The target is an HTH gntR-type domain-containing protein from Streptomyces hundungensis, possibly just one domain of it.

Target sequence: MTPVTKRVRQRIVRGVWPAGTRLFLAPTARDLGLPMRDVKEAFIVLSREGLLTPARSSDAFRSWVVAVRDRAPAP

Starting nanobody, numbered sequentially along the chain: QVQLVESGGALVQPGGSLRLSCAASGFTSGLGVVRWYRQAPGKEREWVAGMIVRINFISYEDSVKGRFTISRDDARNTVYLQMNSLKPEDTAVYYCNVARGRNYWGQGTQVTVSS

Predicted structure:
């Protein structure tokens, strides 16, 4: 669908970002050379698909973790 | 006790085809991310193809795109790599990799493409 979402999926499928990797929005957007808004939209899509998990952080340190498959939900 | 076992490697002439299998056992749910790597003598291991199983997202290394196809059989918990139009540069040991919390590797299967 979007080229940005595809690029992020490719990083995951190729193992460039292994499970457990923490991705911060601003540094990731800079590294990819893409607008932060597009990267955030991609992270939201991938979070709904279960490939990323939003981390609890302040707005200044927005982060997502590449999915850890065996992590149990909180009670 | 997670286990991955590759099979299907053989000697084949250029232009031929092979199908590799990766039988996965010990996984209580889906496979997560499945990948095929290869390593030719004297070279570093390289990624060939991969699949994010839950969403059926598939990607290939440029040099194999259009010739190789990754697929799966959910009932058998097995991943396949169909290799068509094989070339001598495809000669390598092929490895299955599963990323599901951790990385799991098989033992490898030898593919040789020679006249």
């Amino acid at each position: 669908m979007t080229p940005v979402t595809k690029r992020v999926r490719q990083r995951i499928v190729r193992g460039v970002w292994p499970a457990g990797t923490r991705l911060f929005l601003a540094p990731t957007a800079r590294d990819l050379g893409l607008p932060m808004r597009d990267v955030k939209e991609a992270f939201i899509v991938l979070s709904r698909e279960g490939l990323l998990t939003p981390a609890r952080s302040s707005d200044a340190f927005r982060s997502w973790v590449v999915a850890v498959r065996d992590r149990a939900p909180a009670p | 006790q997670v286990q991955l076992v590759e099979s299907g490697g053989a000697l084949v002439q250029p232009g031929g085809s092979l199908r590799l299998s990766c039988a996965a056992s010990g996984f209580t749910s889906g496979l997560g991310v499945v990948r095929w790597y290869r390593q030719a003598p004297g070279k570093e291991r390289e990624w060939v193809a991969g699949m994010i199983v839950r969403i059926n997202f598939i990607s290939y290394e440029d040099s194999v795109k259009g010739r190789f196809t990754i697929s799966r059989d959910d009932a058998r918990n097995t991943v396949y790599l169909q290799m068509n139009s094989l070339k001598p540069e495809d000669t390598a040991v092929y490895y299955c990799n599963v990323a599901r919390g951790r990385n799991y590797w098989g033992q490898g299967t030898q593919v040789t493409v020679s006249s």

Every structure and every effect on binding here is a computer prediction, not a measurement.

## Variant 1: G50A and M51I

Problem: Judge G50A with M51I, in the nanobody's CDR2: does predicted binding drop?

Solution: Yes, it drops. One replacement adds a methyl group and the other stiffens a flexible side chain, but neither design docks convincingly, so no contacts explain the loss. The starting nanobody remains the reference.

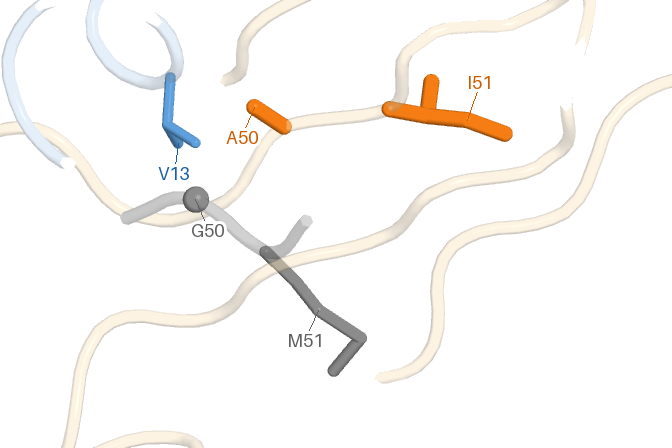
G50A and M51I with target V13, showing old side chains in gray, new ones in orange and target residues in blue. The close-ups each come from a single predicted structure, whose polar contacts are dashed; the text counts only contacts that most of the models share.

## Variant 2: R100L and G101N

Problem: Up, down or flat: predicted binding after R100L and G101N in CDR3?

Solution: Up. A credible pose appears, with L100 grazing target loop residues A19 and V68, and N101 grazing A19. Leucine may suit these nonpolar neighbours better than charged arginine, though such light contacts explain little. Both replacements enter the reference.

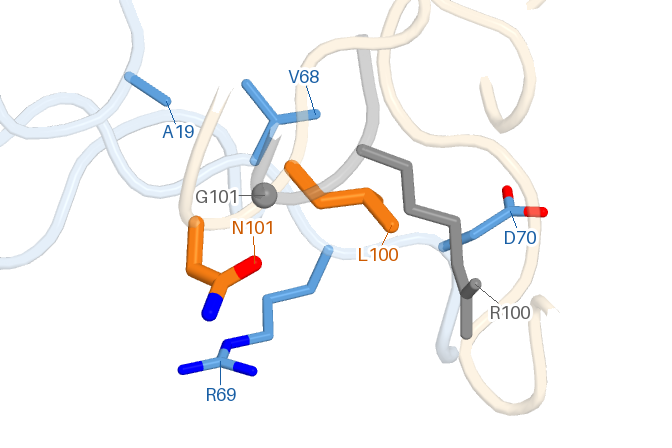
R100L and G101N with target A19, V68, R69 and D70.

## Variant 3: S29D and R35K

Problem: Would you call S29D with R35K, in CDR1, a predicted gain or loss?

Solution: Seemingly neither. Binder R35 hydrogen-bonds to the backbone of target I12 and V13 and rests against G15, whereas lysine only brushes them. Framework W47 gains packing against target V13, perhaps compensating. D29, like the serine before it, hardly reaches target D70. The reference stands.

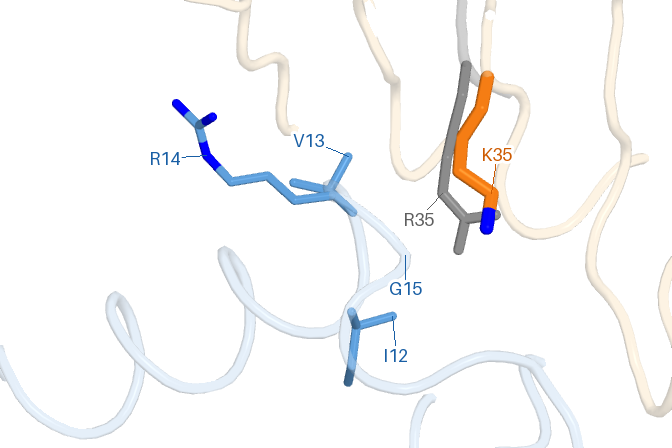
R35K with target I12, V13, R14 and G15.

## Variant 4: R35L and I52F

Problem: R35L in CDR1 with I52F in CDR2: good or bad for predicted binding?

Solution: Very bad; the model no longer settles on a pose. Leucine cannot donate arginine's hydrogen bonds to the target backbone, and phenylalanine adds bulk where I52 fits against target R9, V13 and L51. Either could be responsible, and neither is kept.

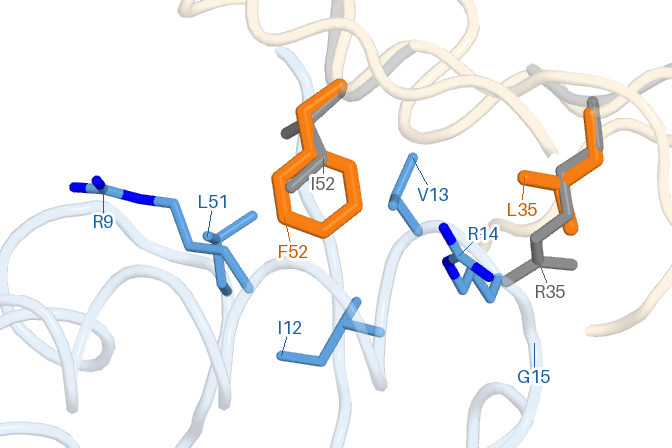
R35L and I52F, laid onto the earlier pose, with target R9, I12, V13, R14, G15 and L51.

## Variant 5: F57I and N101H

Problem: Only predicted improvements make the budget. Does F57I in CDR2 with N101H in CDR3 qualify?

Solution: No; expected binding falls sharply and the pose becomes unreliable. Binder F57 spreads across target K6, R9, Q10 and V13, while N101 merely grazes A19. Losing the broad aromatic face is the likelier cause, though histidine cannot be cleared. The reference is unchanged.

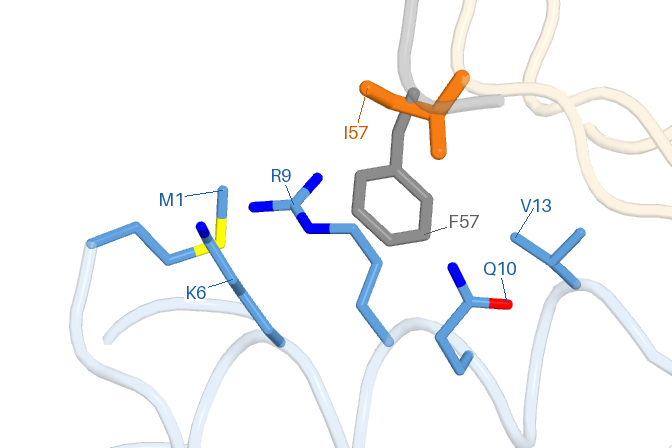
F57I with target M1, K6, R9, Q10 and V13.

## Variant 6: I52Y and F57W

Problem: Consider I52Y with F57W, both in CDR2: does modelled binding drop?

Solution: No, it holds steady. W57 covers the same target residues as phenylalanine. Y52 gives up target R9 and V13, keeps L51, and lies against E49, hydrogen-bonding to its backbone. Binder S59 gains a hydrogen bond to target Q10, while binder R54 loses packing with target R71. The trades apparently cancel, and the reference stays.

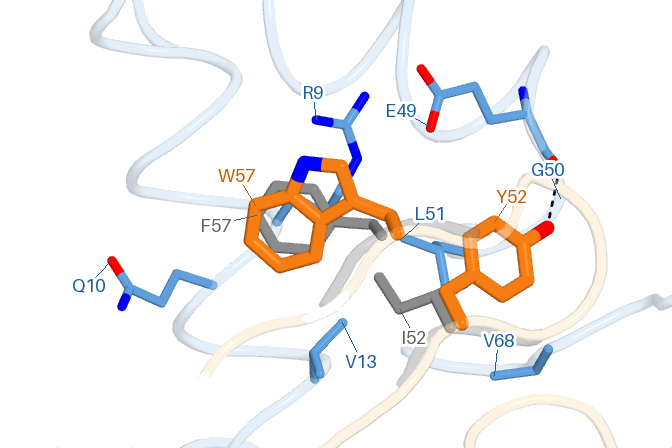
I52Y and F57W with target R9, Q10, V13, E49, G50, L51 and V68.

## Variant 7: S59L and N103E

Problem: Which way does predicted binding move after S59L in CDR2 and N103E in CDR3?

Solution: Up, by a lot. L59 packs against Q10 and V13 on the target's helix, which serine scarcely reached. E103 turns a glancing approach to target P18 and A19 into close packing and a hydrogen bond to A19's backbone. Both longer side chains appear to fill gaps, outweighing packing lost at binder V33, R54 and I55. The pair joins the reference.

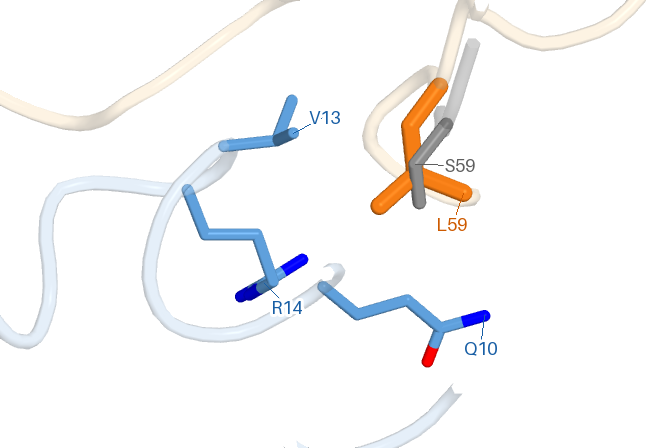
S59L with target Q10, V13 and R14.

## Variant 8: V33I and F57Y

Problem: In your view, is V33I in CDR1 with F57Y in CDR2 a predicted gain or loss?

Solution: Seemingly a gain. Valine touches only target V68, while isoleucine's extra carbon also reaches I12 and V13, bridging a nonpolar patch between loop and helix. Binder R35 now packs against V13 too. Y57 simply preserves the ring's contacts with target R9 and V13, so the contacts point to I33, without isolating it. Both are carried forward.

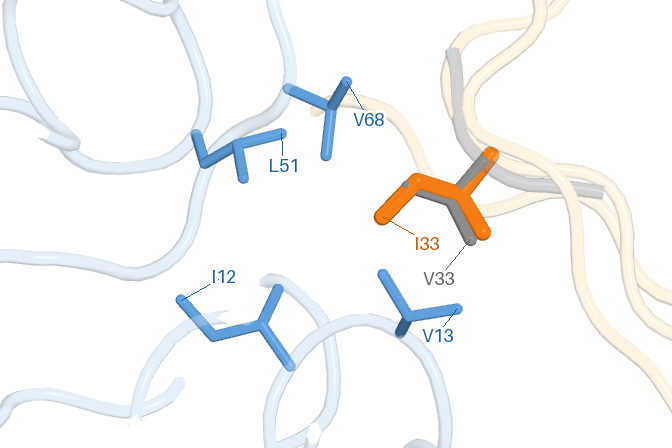
V33I with target I12, V13, L51 and V68.

## Variant 9: L31N and N101A

Problem: How about L31N in CDR1 with N101A in CDR3: good or bad for expected binding?

Solution: Bad; it drops. N31 sits closer to target D70 than leucine does, and A101 keeps asparagine's faint contacts with target A19, G20, A67 and V68. These contacts do not account for the decline. The reference stands.

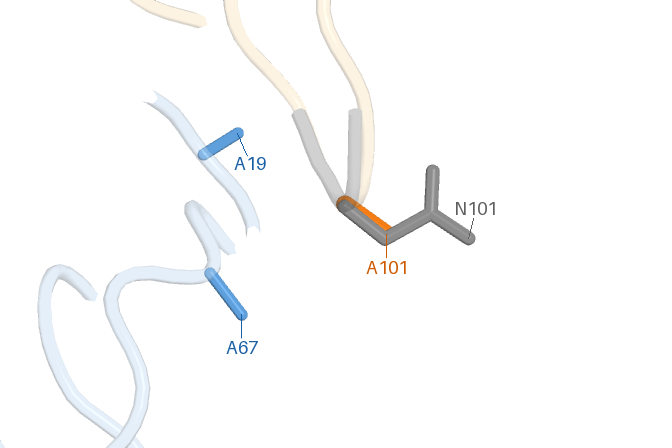
N101A with target A19 and A67.

## Variant 10: I33V and E103D

Problem: Does I33V in CDR1 with E103D in CDR3 earn a place by improving predicted binding?

Solution: It does not; binding is expected to fall. Each side chain loses one carbon. V33 keeps target V68 but loses I12 and V13. D103 retains the charge, the contact with target P18 and the hydrogen bond to A19's backbone, but no longer packs against A19. Reach seems to matter at one or both sites, and the longer residues stay.

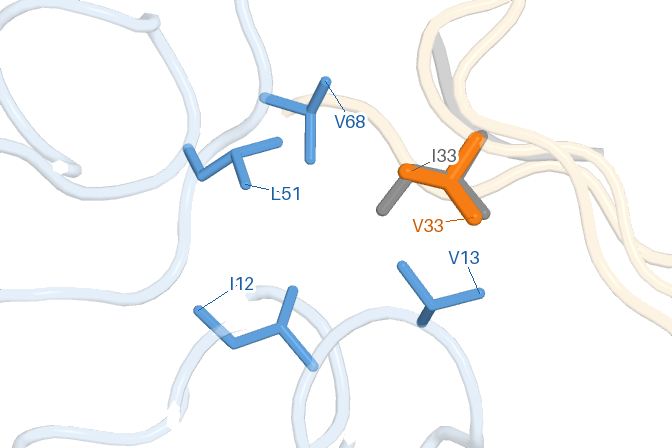
I33V with target I12, V13, L51 and V68.

## Variant 11: L31Y and G32D

Problem: Weigh L31Y with G32D, neighbours in CDR1: does predicted binding drop?

Solution: Yes. The old residues skim target D70, and G32 also V68; now Y31 leans on R69 and D32 brushes it. Binder N101 gains hydrogen bonds to the backbone of target A67 and R69, but I33 trades target V68 for L51, and L100 loses its backbone hydrogen bond with V68. That lost grip probably outweighs the additions. Neither replacement is kept.

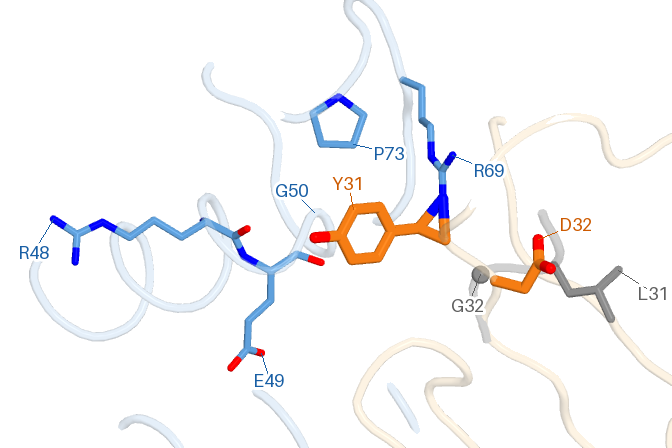
L31Y and G32D, with the old binder laid onto the new pose, beside target R48, E49, G50, R69 and P73.

## Variant 12: R35L and R102Y

Problem: Up, down or flat: computed binding after R35L in CDR1 and R102Y in CDR3?

Solution: Far down, with no dependable pose. Binder R102 only grazes target A19, whereas R35 hydrogen-bonds to the backbone of target I12 and V13 and packs against V13 and G15. R35L has now accompanied this collapse with different partners, making it the main suspect. The reference holds.

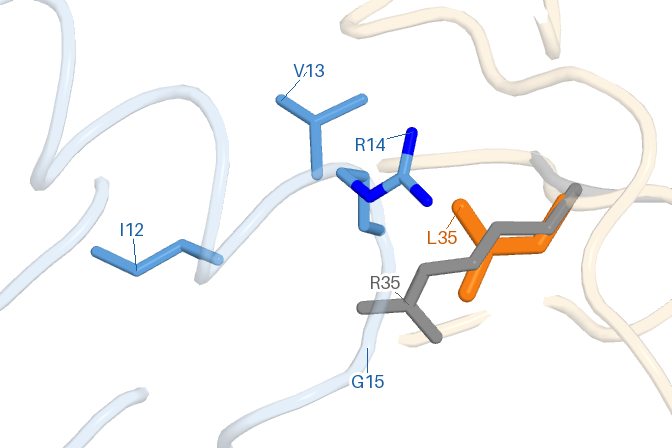
R35L, laid onto the earlier pose, with target I12, V13, R14 and G15.

## Variant 13: R35W and R102V

Problem: Would you expect a gain or a loss from R35W in CDR1 with R102V in CDR3?

Solution: A large predicted loss, again without a credible pose. Backbone carbonyls at a helix's end, as at target I12 and V13, welcome a flexible, positive hydrogen-bond donor. Rigid, neutral tryptophan probably cannot fill that role, although losing binder R102 and its light touch on target A19 may contribute. Both arginines stay.

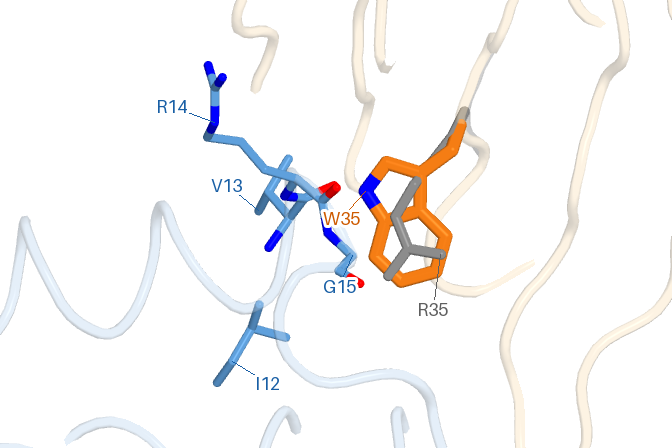
R35W, laid onto the earlier pose, with target I12, V13, R14 and G15.

## Variant 14: G32Y and G50V

Problem: G32Y in CDR1 with G50V in CDR2: good idea or bad for modelled binding?

Solution: Bad, by a wide margin. Binder V50 presses on target V13, which glycine only skirts, while Y32 still just grazes target V68. Binder L31 gains packing along target V68, R69 and D70, but R35 loses its packing with V13 and G15, and I52 with R9. The added bulk plausibly displaces more valuable contacts, so both glycines remain.

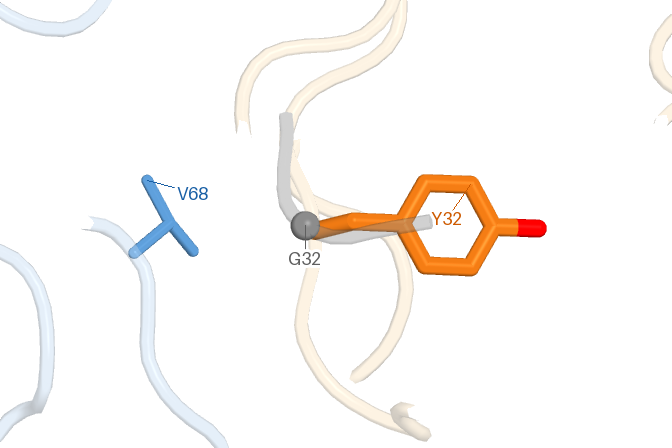
G32Y with target V68.

## Variant 15: L59S and L100F

Problem: If only predicted gains count, does L59S in CDR2 with L100F in CDR3 make the cut?

Solution: No; expected binding goes down. S59 hydrogen-bonds to target Q10 but surrenders leucine's packing against Q10 and V13, and binder R35 slips off target G15. F100 keeps the backbone bond to target V68 and adds packing against D70, as does binder S29, while binder Y37 bonds to target R14's backbone. These additions apparently cannot replace the nonpolar cover over V13. The reference stays.

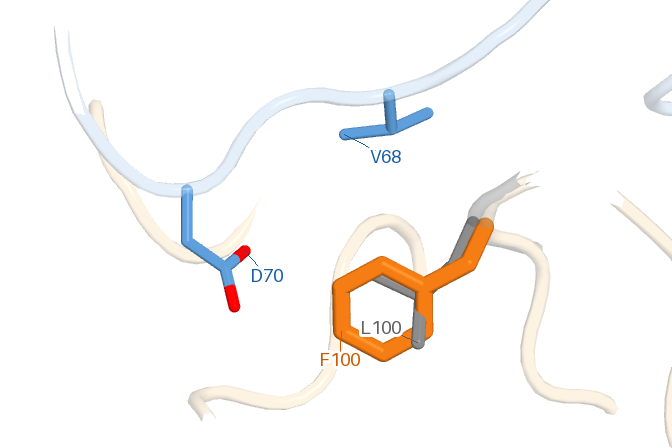
L100F with target V68 and D70.

## Variant 16: R54S and A99S

Problem: Assess R54S in CDR2 with A99S in CDR3: does predicted binding drop?

Solution: No, it stays about level. Binder R54 hydrogen-bonds to target E49's backbone but lies near the like-charged target R71. Serine sheds both bond and repulsion, which may offset each other, and only grazes target D70. S99 brushes target A19 and V68 just as alanine does. The reference is retained.

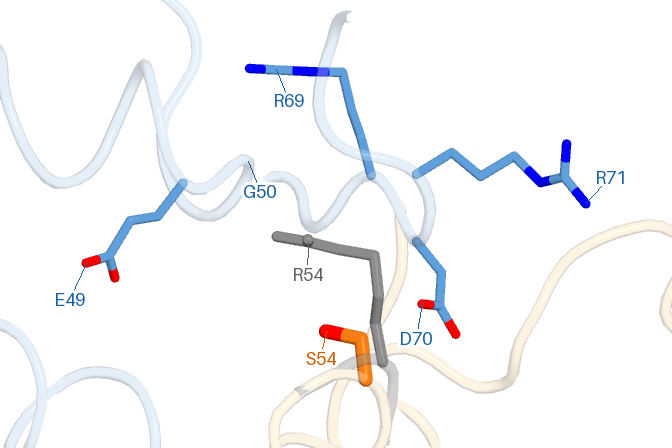
R54S with target E49, G50, R69, D70 and R71.

## Variant 17: R35K and I52T

Problem: Where does predicted binding go after R35K in CDR1 and I52T in CDR2?

Solution: Down. K35 loses arginine's hydrogen bonds and only skims target V13 and G15. The smaller, more polar T52 keeps target L51 but loses R9 and V13. New packing of binder I33 against L51 and W47 against V13 does not compensate. Lysine was tolerated in variant 3, so threonine is suspect, though the background differs. Neither is adopted.

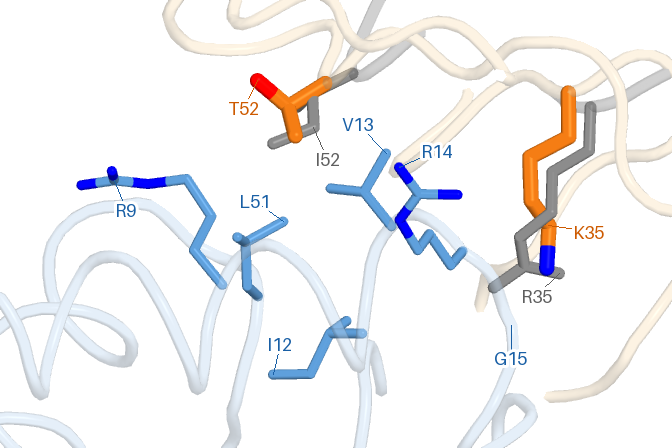
R35K and I52T with target R9, I12, V13, R14, G15 and L51.

## What the target favors

The best design is variant 8, carrying V33I, F57Y, S59L, R100L, G101N and N103E. It has a confidently modelled interface and is predicted to bind far better than the start.

Final sequence: QVQLVESGGALVQPGGSLRLSCAASGFTSGLGIVRWYRQAPGKEREWVAGMIVRINYILYEDSVKGRFTISRDDARNTVYLQMNSLKPEDTAVYYCNVALNREYWGQGTQVTVSS

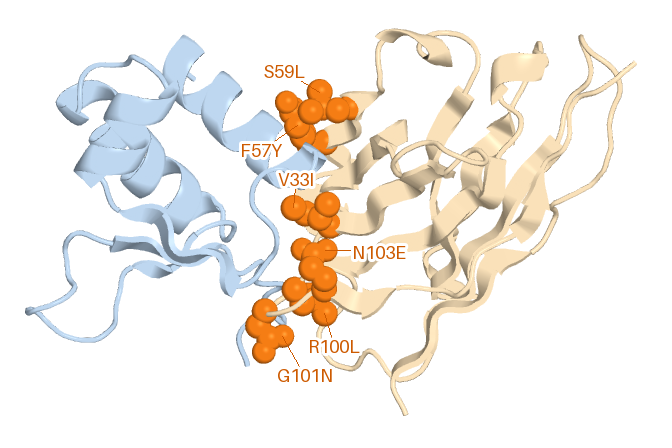
The final complex, with the target pale blue, the binder pale orange and side chains that differ from the start as orange spheres.

The predictions favor close packing around target V13 and its helix. On the binder, that means isoleucine at 33 to bridge to target V68, leucine at 59 and an aromatic ring at 57. Position 52 suits a sizeable side chain, with isoleucine retained and tyrosine tolerated alongside W57. Framework W47 adds packing against target R14.

They also favor hydrogen bonds to the target's backbone: from binder R35 to I12 and V13, from L100's main chain to V68, and from E103 to A19, where glutamate packs more fully than aspartate. Binder R54's bond to target E49 appears dispensable.

The predictions argue against hydrophobic residues at binder position 35, where only lysine keeps a pose in arginine's place, against shortening 33, 52, 59 or 103, and against enlarging the glycines at 32 and 50. Since every variant pairs two replacements, these preferences are inferences, but new contacts near target R69 and D70 repeatedly fail to make up for lost ones at V13 or V68.